The target is a dinitrogenase iron-molybdenum cofactor biosynthesis domain-containing protein from Prolixibacteraceae, possibly a single domain of it, and the binder is a nanobody. All structures and outcomes here are computer predictions, untested by experiment.

Target: MNITFALALNNNGIFEKKHFGDTDKFAIYTYENQELSFKEELKNTFKTMDEVQEHGSKKKGSAIISFLKEKGVSVLVSKQFGRNIKMVNQHFVPVIIAENDHNIAVEVLQKHMNWFKDELQNRKENYMLFHIKNGILKMHVKKD

Starting design: EVQLVESGGGLVQAGGSLRLSCVASGIIISKHQIAWYRQPPGNERDWVATIYKSKPNYADSVKGRFTVSRDNAKNTLYLQMNSLEPEDTATYYCWDWNSHIWGQGTLVTVSS

Predicted complex (target, then binder):
Amino acid sequence: MNITFALALNNNGIFEKKHFGDTDKFAIYTYENQELSFKEELKNTFKTMDEVQEHGSKKKGSAIISFLKEKGVSVLVSKQFGRNIKMVNQHFVPVIIAENDHNIAVEVLQKHMNWFKDELQNRKENYMLFHIKNGILKMHVKKD
Amino acid sequence: EVQLVESGGGLVQAGGSLRLSCVASGIIISKHQIAWYRQPPGNERDWVATIYKSKPNYADSVKGRFTVSRDNAKNTLYLQMNSLEPEDTATYYCWDWNSHIWGQGTLVTVSS
């Protein structure tokens, strides 16, 4: 099973503290042949648009989601999703990760890969939220 | 202490070629993920190419024109830039993802 991850990073290559829509870039990783490997880095051109529009715009979130879906992304990894979590979990498995270091985070995601495989096999929408800190926790996203 | 030093920048006419070097010290370059970025005048740094576990990956804007390679004996990363265009004008940086260290940059100017 091939799985594509998007990691929401700032320009210094660490996870962005703001929600996924305000990140500088996405590092794209693909899981195939039992290994998670870097593929490309995608600039978040929608962040530039956000400087002149309302914060938390539904149009911005929808545009980013469409962009990442076109790249085949199934899992979105960020420090937070904010109010956008309800929109994100309709399209991607949302992962909140405590690790700041991009390179270490990739190893952590690989360690927990069976959780993401299982979620993608069991659901096509309304994905559960995963938290990775000292271990992994799976929880429902509040629907209201 | 980790250091990355870029060199090889300069002025070149459109259609020309240039090879940039990034010499590493304090690390073994073959054990690290190293990337090339560029910063056009007045703009943010943009990703150009990465060697990840010995596999090169390229931004769409440079695919087919740029090649990243390593010389492990010299602890050096190279960026071969062919078919240069004015849009390639930028300061080029190497970045070590494992140590989070940037080089000082080398300026490439492509004239029409």
């Amino acid at each position: 099973m091939n799985i594509t991850f998007a990691l929401a990073l700032n320009n210094n290559g660490i996870f962005e503290k703001k929600h996924f829509g305000d990140t500088d870039k996405f590092a794209i990783y693909t899981y195939e042949n039992q290994e998670l490997s870097f593929k490309e880095e995608l600039k978040n051109t929608f962040k530039t648009m956000d400087e002149v529009q309302e914060h938390g715009s539904k149009k911005k979130g929808s545009a980013i989601i469409s962009f990442l879906k076109e790249k085949g992304v199934s899992v979105l990894v960020s420090k937070q999703f904010g109010r956008n979590i309800k929109m994100v979990n309709q399209h991607f498995v949302p992962v909140i990760i405590a690790e700041n270091d991009h390179n270490i985070a990739v190893e952590v995601l690989q360690k927990h890969m069976n959780w993401f495989k299982d979620e993608l096999q069991n659901r096509k929408e309304n994905y559960m939220l995963f938290h990775i800190k000292n271990g992994i926790l799976k929880m429902h996203v509040k629907k209201d | 202490e980790v250091q990355l030093v870029e060199s090889g920048g300069g002025l070149v006419q459109a259609g020309g070629s240039l090879r940039l070097s990034c010499v590493a010290s304090g690390i073994i370059i073959s054990k690290h993920q190293i990337a090339w970025y560029r910063q056009p005048p007045g703009n943010e740094r943009d990703w150009v190419a990465t060697i990840y576990k010995s596999k090169p990956n390229y931004a769409d804007s440079v695919k087919g024109r740029f090649t990243v390679s390593r010389d492990n004996a010299k602890n050096t990363l190279y960026l071969q830039m062919n078919s240069l265009e004015p849009e390639d004008t930028a300061t080029y940086y190497c970045w070590d993802w494992n140590s989070h260290i940037w080089g000082q940059g080398t300026l490439v100017t492509v004239s029409s």

Nanobody residues are numbered sequentially, not by an antibody scheme. The binder's CDR2 lies along a target strand, with T50, Y52 and N57 around target F38. In the framework, W47 rests on target F38, E40 and E41, Y37 hydrogen-bonds to target K25 and E41, and D46 pairs with target K43. CDR3 reaches target D101, H102 and N103, where a loop enters a helix. Each round modifies the parent sequence, meaning the best design so far, and is compared with it.

Claim: the K53R variant and the parent sequence are predicted to bind about equally. True or false?

Result: False; the variant is predicted to bind far worse. Binder K53, in CDR2, forms a salt bridge with target E35. Arginine keeps the charge, yet the variant has no reliable placement, so contacts cannot explain the loss.

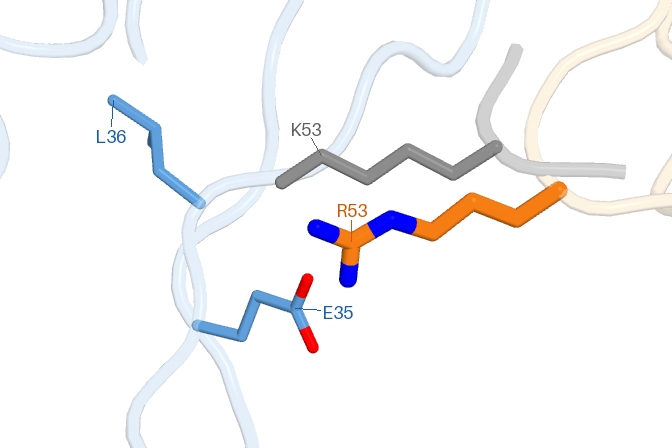
K53R near target E35 and L36, with the variant overlaid on the earlier pose, the old side chain gray, the new one orange and target residues blue. Each close-up shows one of several predicted models, with close polar atoms joined by dashes; some don't hold up in repeat predictions, and the text doesn't count them.

Does Y52I reduce the binder's predicted affinity?

Result: Yes, greatly. The tyrosine lies against target Y29, S37 and F38. Shorter, branched isoleucine may fit this strand surface poorly, though the modelled complex is too uncertain to tell.

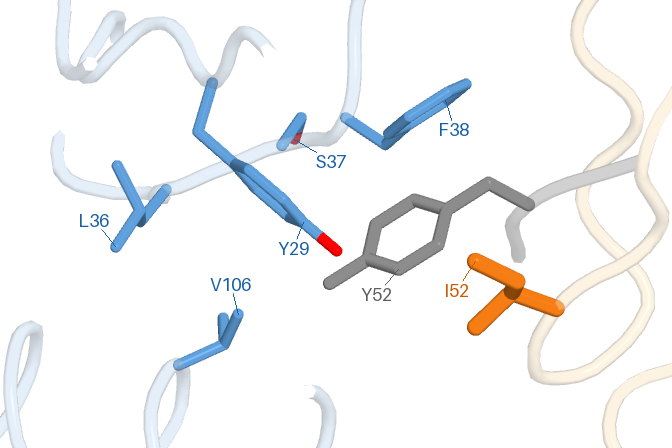
Y52I beside target Y29, S37 and F38.

Could you help me understand how T50K with Y52M affects recognition of the target?

Result: Predicted recognition suffers badly. Both original residues touch target F38, and no dependable pose emerges without them. Lysine's charge may be unwelcome beside that ring, but methionine could also be responsible.

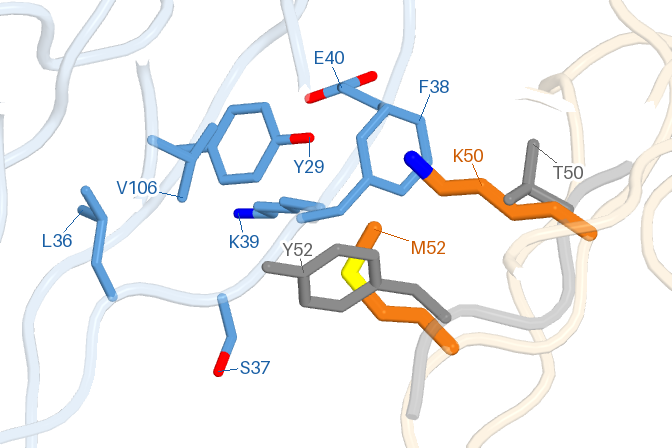
T50K and Y52M near target Y29, S37 and F38, with the variant overlaid on the earlier pose.

True or false: Y52F with N98Y leaves predicted binding about the same?

Result: False; it is predicted to weaken. Binder F52 keeps the tyrosine's partners, and CDR3's Y98 leans on target N103, which the asparagine only grazed. Elsewhere, binder Y37 loses its hydrogen bond to target K25. Neither substitution can be blamed separately.

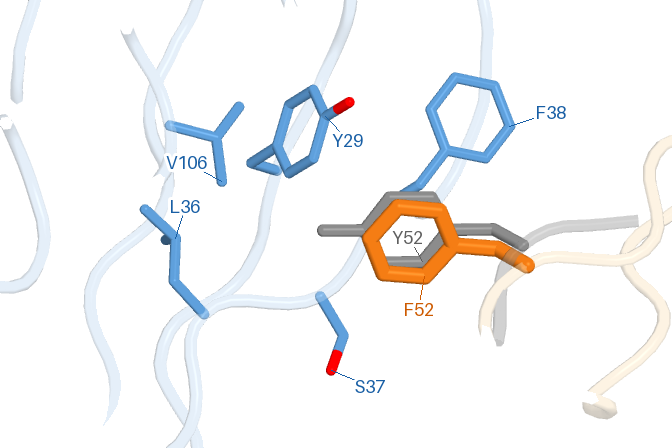
Y52F beside target Y29, S37 and F38.

Do N57S and H100Y together lower the expected affinity?

Result: No, they raise it, and both enter the parent sequence. Binder S57 stays against target F38 and trades packing on K39 for a hydrogen bond to its backbone. Like the histidine, binder Y100 hydrogen-bonds to target D101, but it also packs against G13, I14 and D101 and bonds to the H102 backbone. A ring with a polar tip seems to suit these loops, although either substitution could supply the gain.

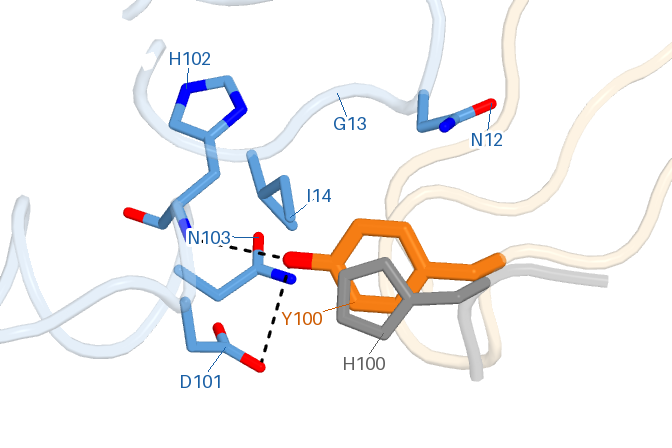
H100Y among target G13, I14, D101 and H102.

I wonder, what do W97Y and Y100F together do to recognition?

Result: Modelled recognition drops sharply. In CDR3, Y97 retains tryptophan's contacts with target H102 and N103 and gains a hydrogen bond to E41, but leaves F38. Binder F100, lacking a hydroxyl, loses the hydrogen bonds to target D101 and H102 and rests only on I14. Both losses plausibly matter.

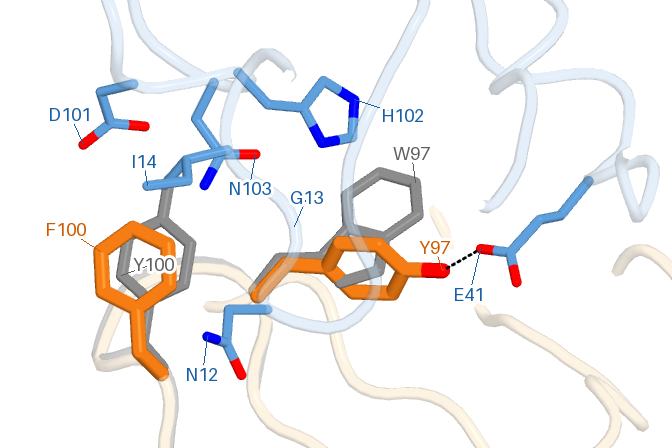
W97Y and Y100F with target I14, E41, D101 and H102.

Claim: the Y52K variant should bind about as well as the parent sequence. True or false?

Result: False; predicted binding is far worse. A flexible, charged chain replaces the ring against target Y29, S37 and F38. These uncharged neighbours may compensate it poorly, but there is no trustworthy pose to check.

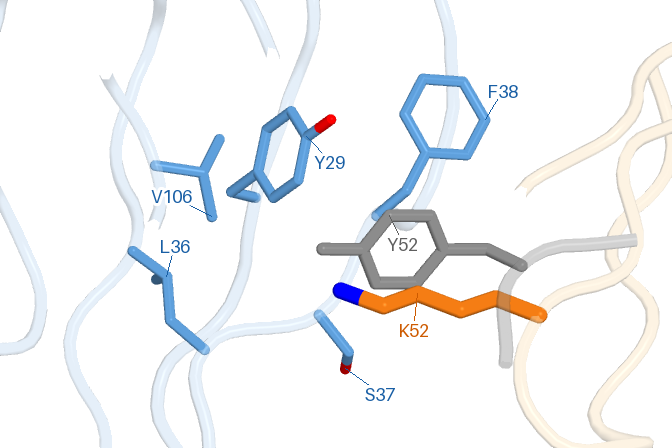
Y52K beside target Y29, S37 and F38.

Does pairing N98G with Y100S reduce computed affinity?

Result: Yes, it does. Binder S100 merely brushes target N12, apparently too short to reach the tyrosine's partners. Binder G98 remains peripheral, while neighbouring W97 loses its backbone hydrogen bond to target N103, perhaps because CDR3 loosens.

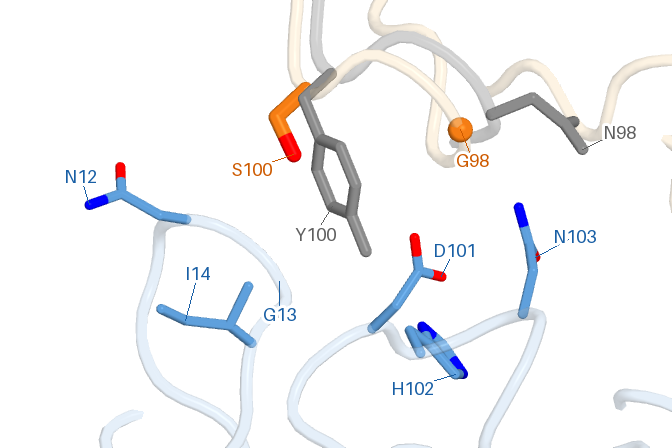
N98G and Y100S near target N12, D101 and N103.

How do T50V and Y52N together affect recognition?

Result: Recognition is predicted to suffer. Valine packs on target F38 as threonine does, but the short N52 scarcely reaches target S37 and F38. The bond from binder Y37 to target K25 also disappears. Lost reach is a plausible cause, though the pair is not separated.

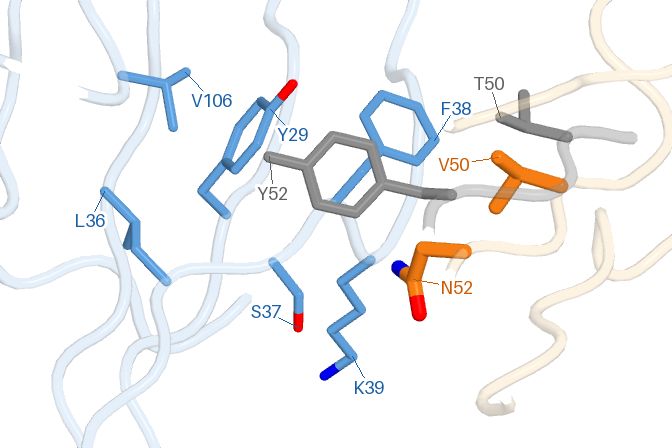
T50V and Y52N beside target S37 and F38.

True or false: combining Y52I with S57W makes little predicted difference to binding?

Result: False; the variant is expected to bind much worse, and its position is unresolved. It gives up the tyrosine's packing and the serine that bonds to the target K39 backbone. Y52I fares badly alone, so this says little about tryptophan.

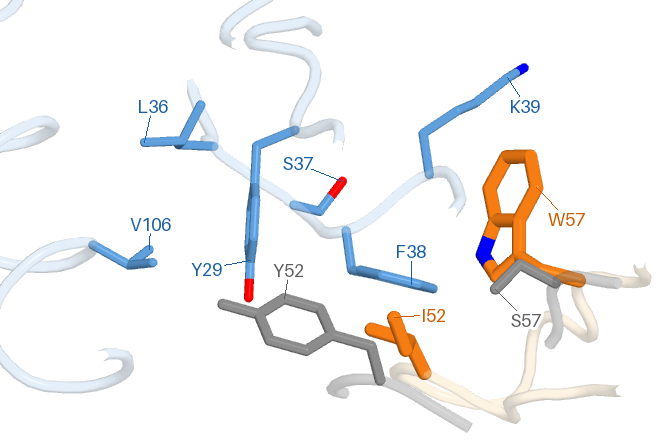
Y52I and S57W near target Y29, F38 and K39.

Do T50I and Y52P together reduce predicted affinity?

Result: Yes, severely. Both alter residues lying on target F38, and the complex cannot be placed with confidence. Proline restricts the backbone and could distort CDR2, while isoleucine adds bulk, but either explanation is conjecture.

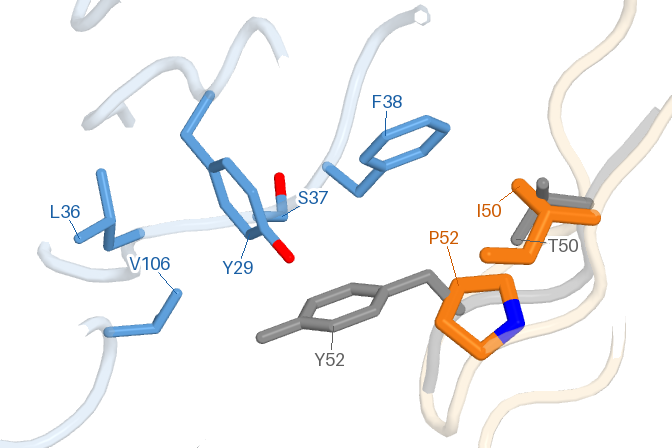
T50I and Y52P beside target S37 and F38.

Could you explain the effect of Y52Q on recognition?

Result: Predicted recognition improves, and Q52 is carried forward. Glutamine gives up ring packing against target Y29 and F38, stays on S37, and hydrogen-bonds to the F38 backbone. Its neutral amide, one carbon further out than asparagine's, seems to have the right reach for the strand's exposed backbone.

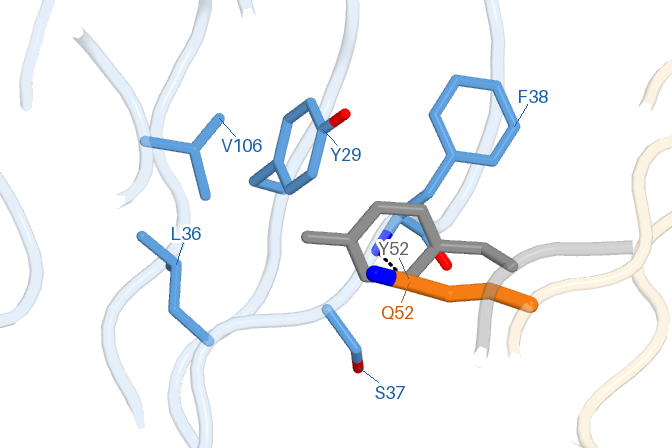
Y52Q beside target Y29, S37 and F38.

Claim: Y100E leaves the expected binding about unchanged. True or false?

Result: False; it is predicted to be far weaker. Glutamate removes the ring lying on target G13 and I14 and could bring a negative charge near target D101. Repulsion is plausible, but no credible pose is available to confirm it.

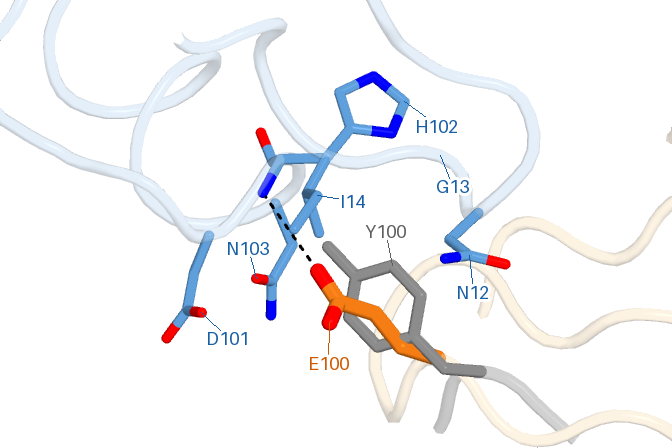
Y100E near target G13, I14 and D101.

Does T50N with S57T lower modelled affinity?

Result: No, it raises it, and the parent sequence takes both. Binder N50 still lies on target F38, while T57 packs against target K39 in place of serine's backbone hydrogen bond. Binder W97 also regains contact with target F38, suggesting that the pair helps the binder settle around that ring.

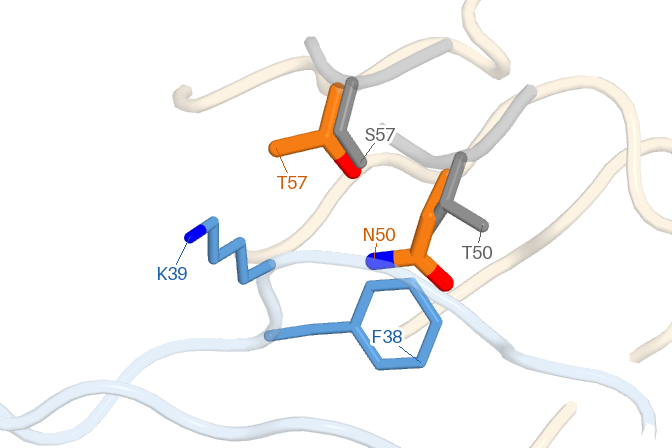
T50N and S57T beside target F38 and K39.

I wonder how recognition responds to W97V with N98L?

Result: It suffers heavily in the prediction, and the pose shifts. Tryptophan spans target L9, G13, F38 and H102, with a backbone bond to N103; valine keeps only F38, and binder L98 has no stable partner. Binder Q33 and N50 now bond to the target F38 backbone, and binder E44 meets target N11. However, binder Q33, Y37 and Q52 lose their bonds to target Y29, K25 and F38, respectively. Removing the large ring probably costs an anchor, though N98L may contribute.

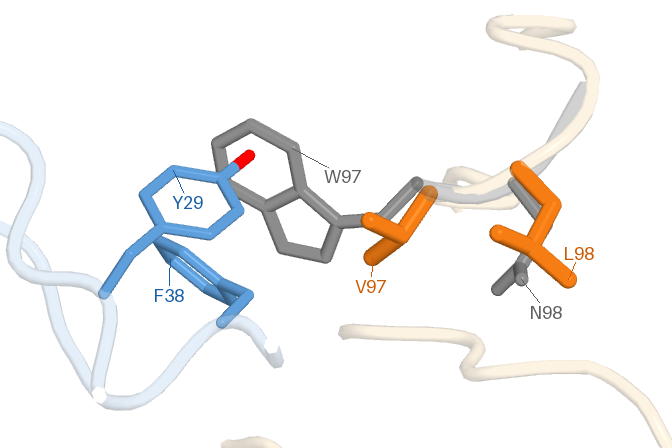
W97V and N98L near target Y29 and F38, with the old binder overlaid on the new pose.

True or false: T57V with N98F is predicted to bind about as well as the parent sequence?

Result: False; predicted binding is worse. Valine, threonine's nonpolar lookalike, packs on target F38 instead of K39, and binder F98 hardly meets target N103. Binder Q33 gains contact with target F38, but Q52 loses its hold on target S37 and the F38 backbone. Threonine's hydroxyl may help position CDR2, but its effect is not isolated.

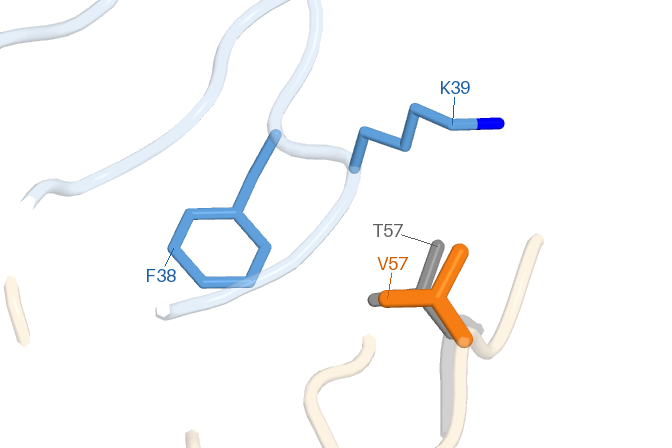
T57V beside target F38 and K39.

Does Y100L reduce the expected affinity?

Result: Yes, by a wide margin. Leucine only skims target N12, G13 and I14 and cannot replace tyrosine's hydrogen bonds to D101 and H102. Binder W97 also comes off target F38. Hydrophobicity alone appears insufficient here.

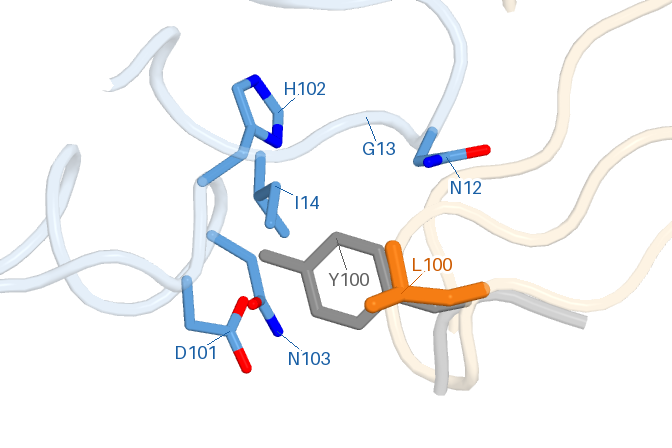
Y100L near target G13, I14, D101 and H102.

What does N50T do to recognition?

Result: Predicted recognition suffers. Either side chain touches target F38, but with threonine restored, binder W97 loses that ring. This single reversal supports asparagine in the current sequence, perhaps through an indirect effect on tryptophan's packing.

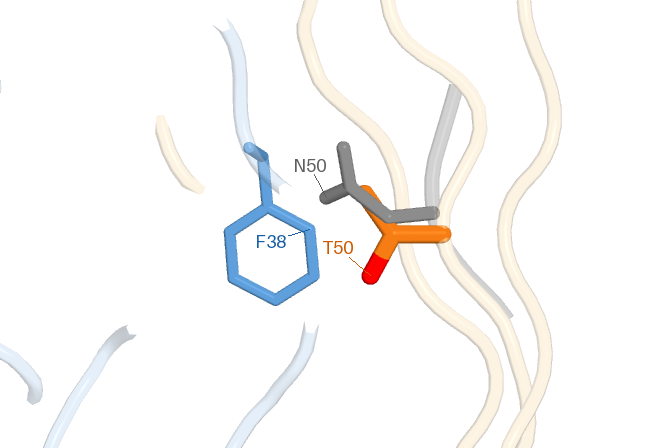
N50T beside target F38.

The best design overall carries T50N, Y52Q, N57T and H100Y. It is predicted to bind far better than the starting design, with a confidently modelled interface.

Final design: EVQLVESGGGLVQAGGSLRLSCVASGIIISKHQIAWYRQPPGNERDWVANIQKSKPTYADSVKGRFTVSRDNAKNTLYLQMNSLEPEDTATYYCWDWNSYIWGQGTLVTVSS

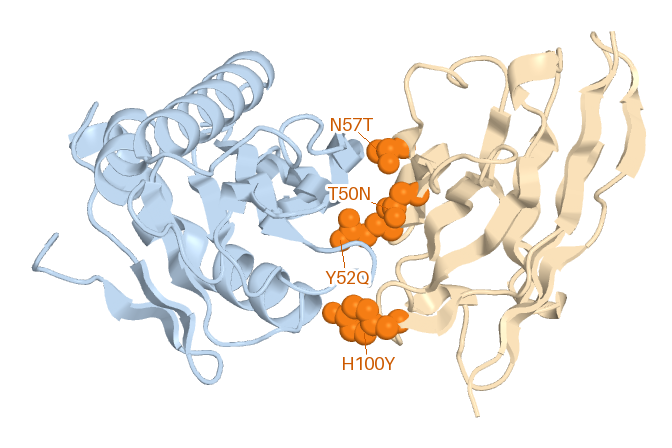
The final complex, with the target pale blue, the binder pale orange and side chains that differ from the start as orange spheres.

For this target, the predictions favor neutral, polar CDR2 side chains along the strand from S37 to K39: asparagine at binder position 50 against target F38, glutamine at 52 to reach its backbone, and threonine at 57 against target K39. In CDR3 they favor large aromatics, with W97 bridging target F38 and H102, and Y100 providing both packing on target G13 and I14 and hydrogen bonds to D101 and H102. The evidence for T57 and W97 comes only from paired substitutions.

Around this core, binder K53 and K55 pair with target E35, and Q33 bonds to target Y29. The framework's Y37, D46 and W47 hold target K25, F38, E40, E41 and K43, though none is varied here. The predictions discourage arginine at binder position 53, isoleucine or lysine at 52, and glutamate or leucine at 100, and no variant altering N98 comes out ahead. Even a conservative substitution deserves a check on the contacts its neighbours make.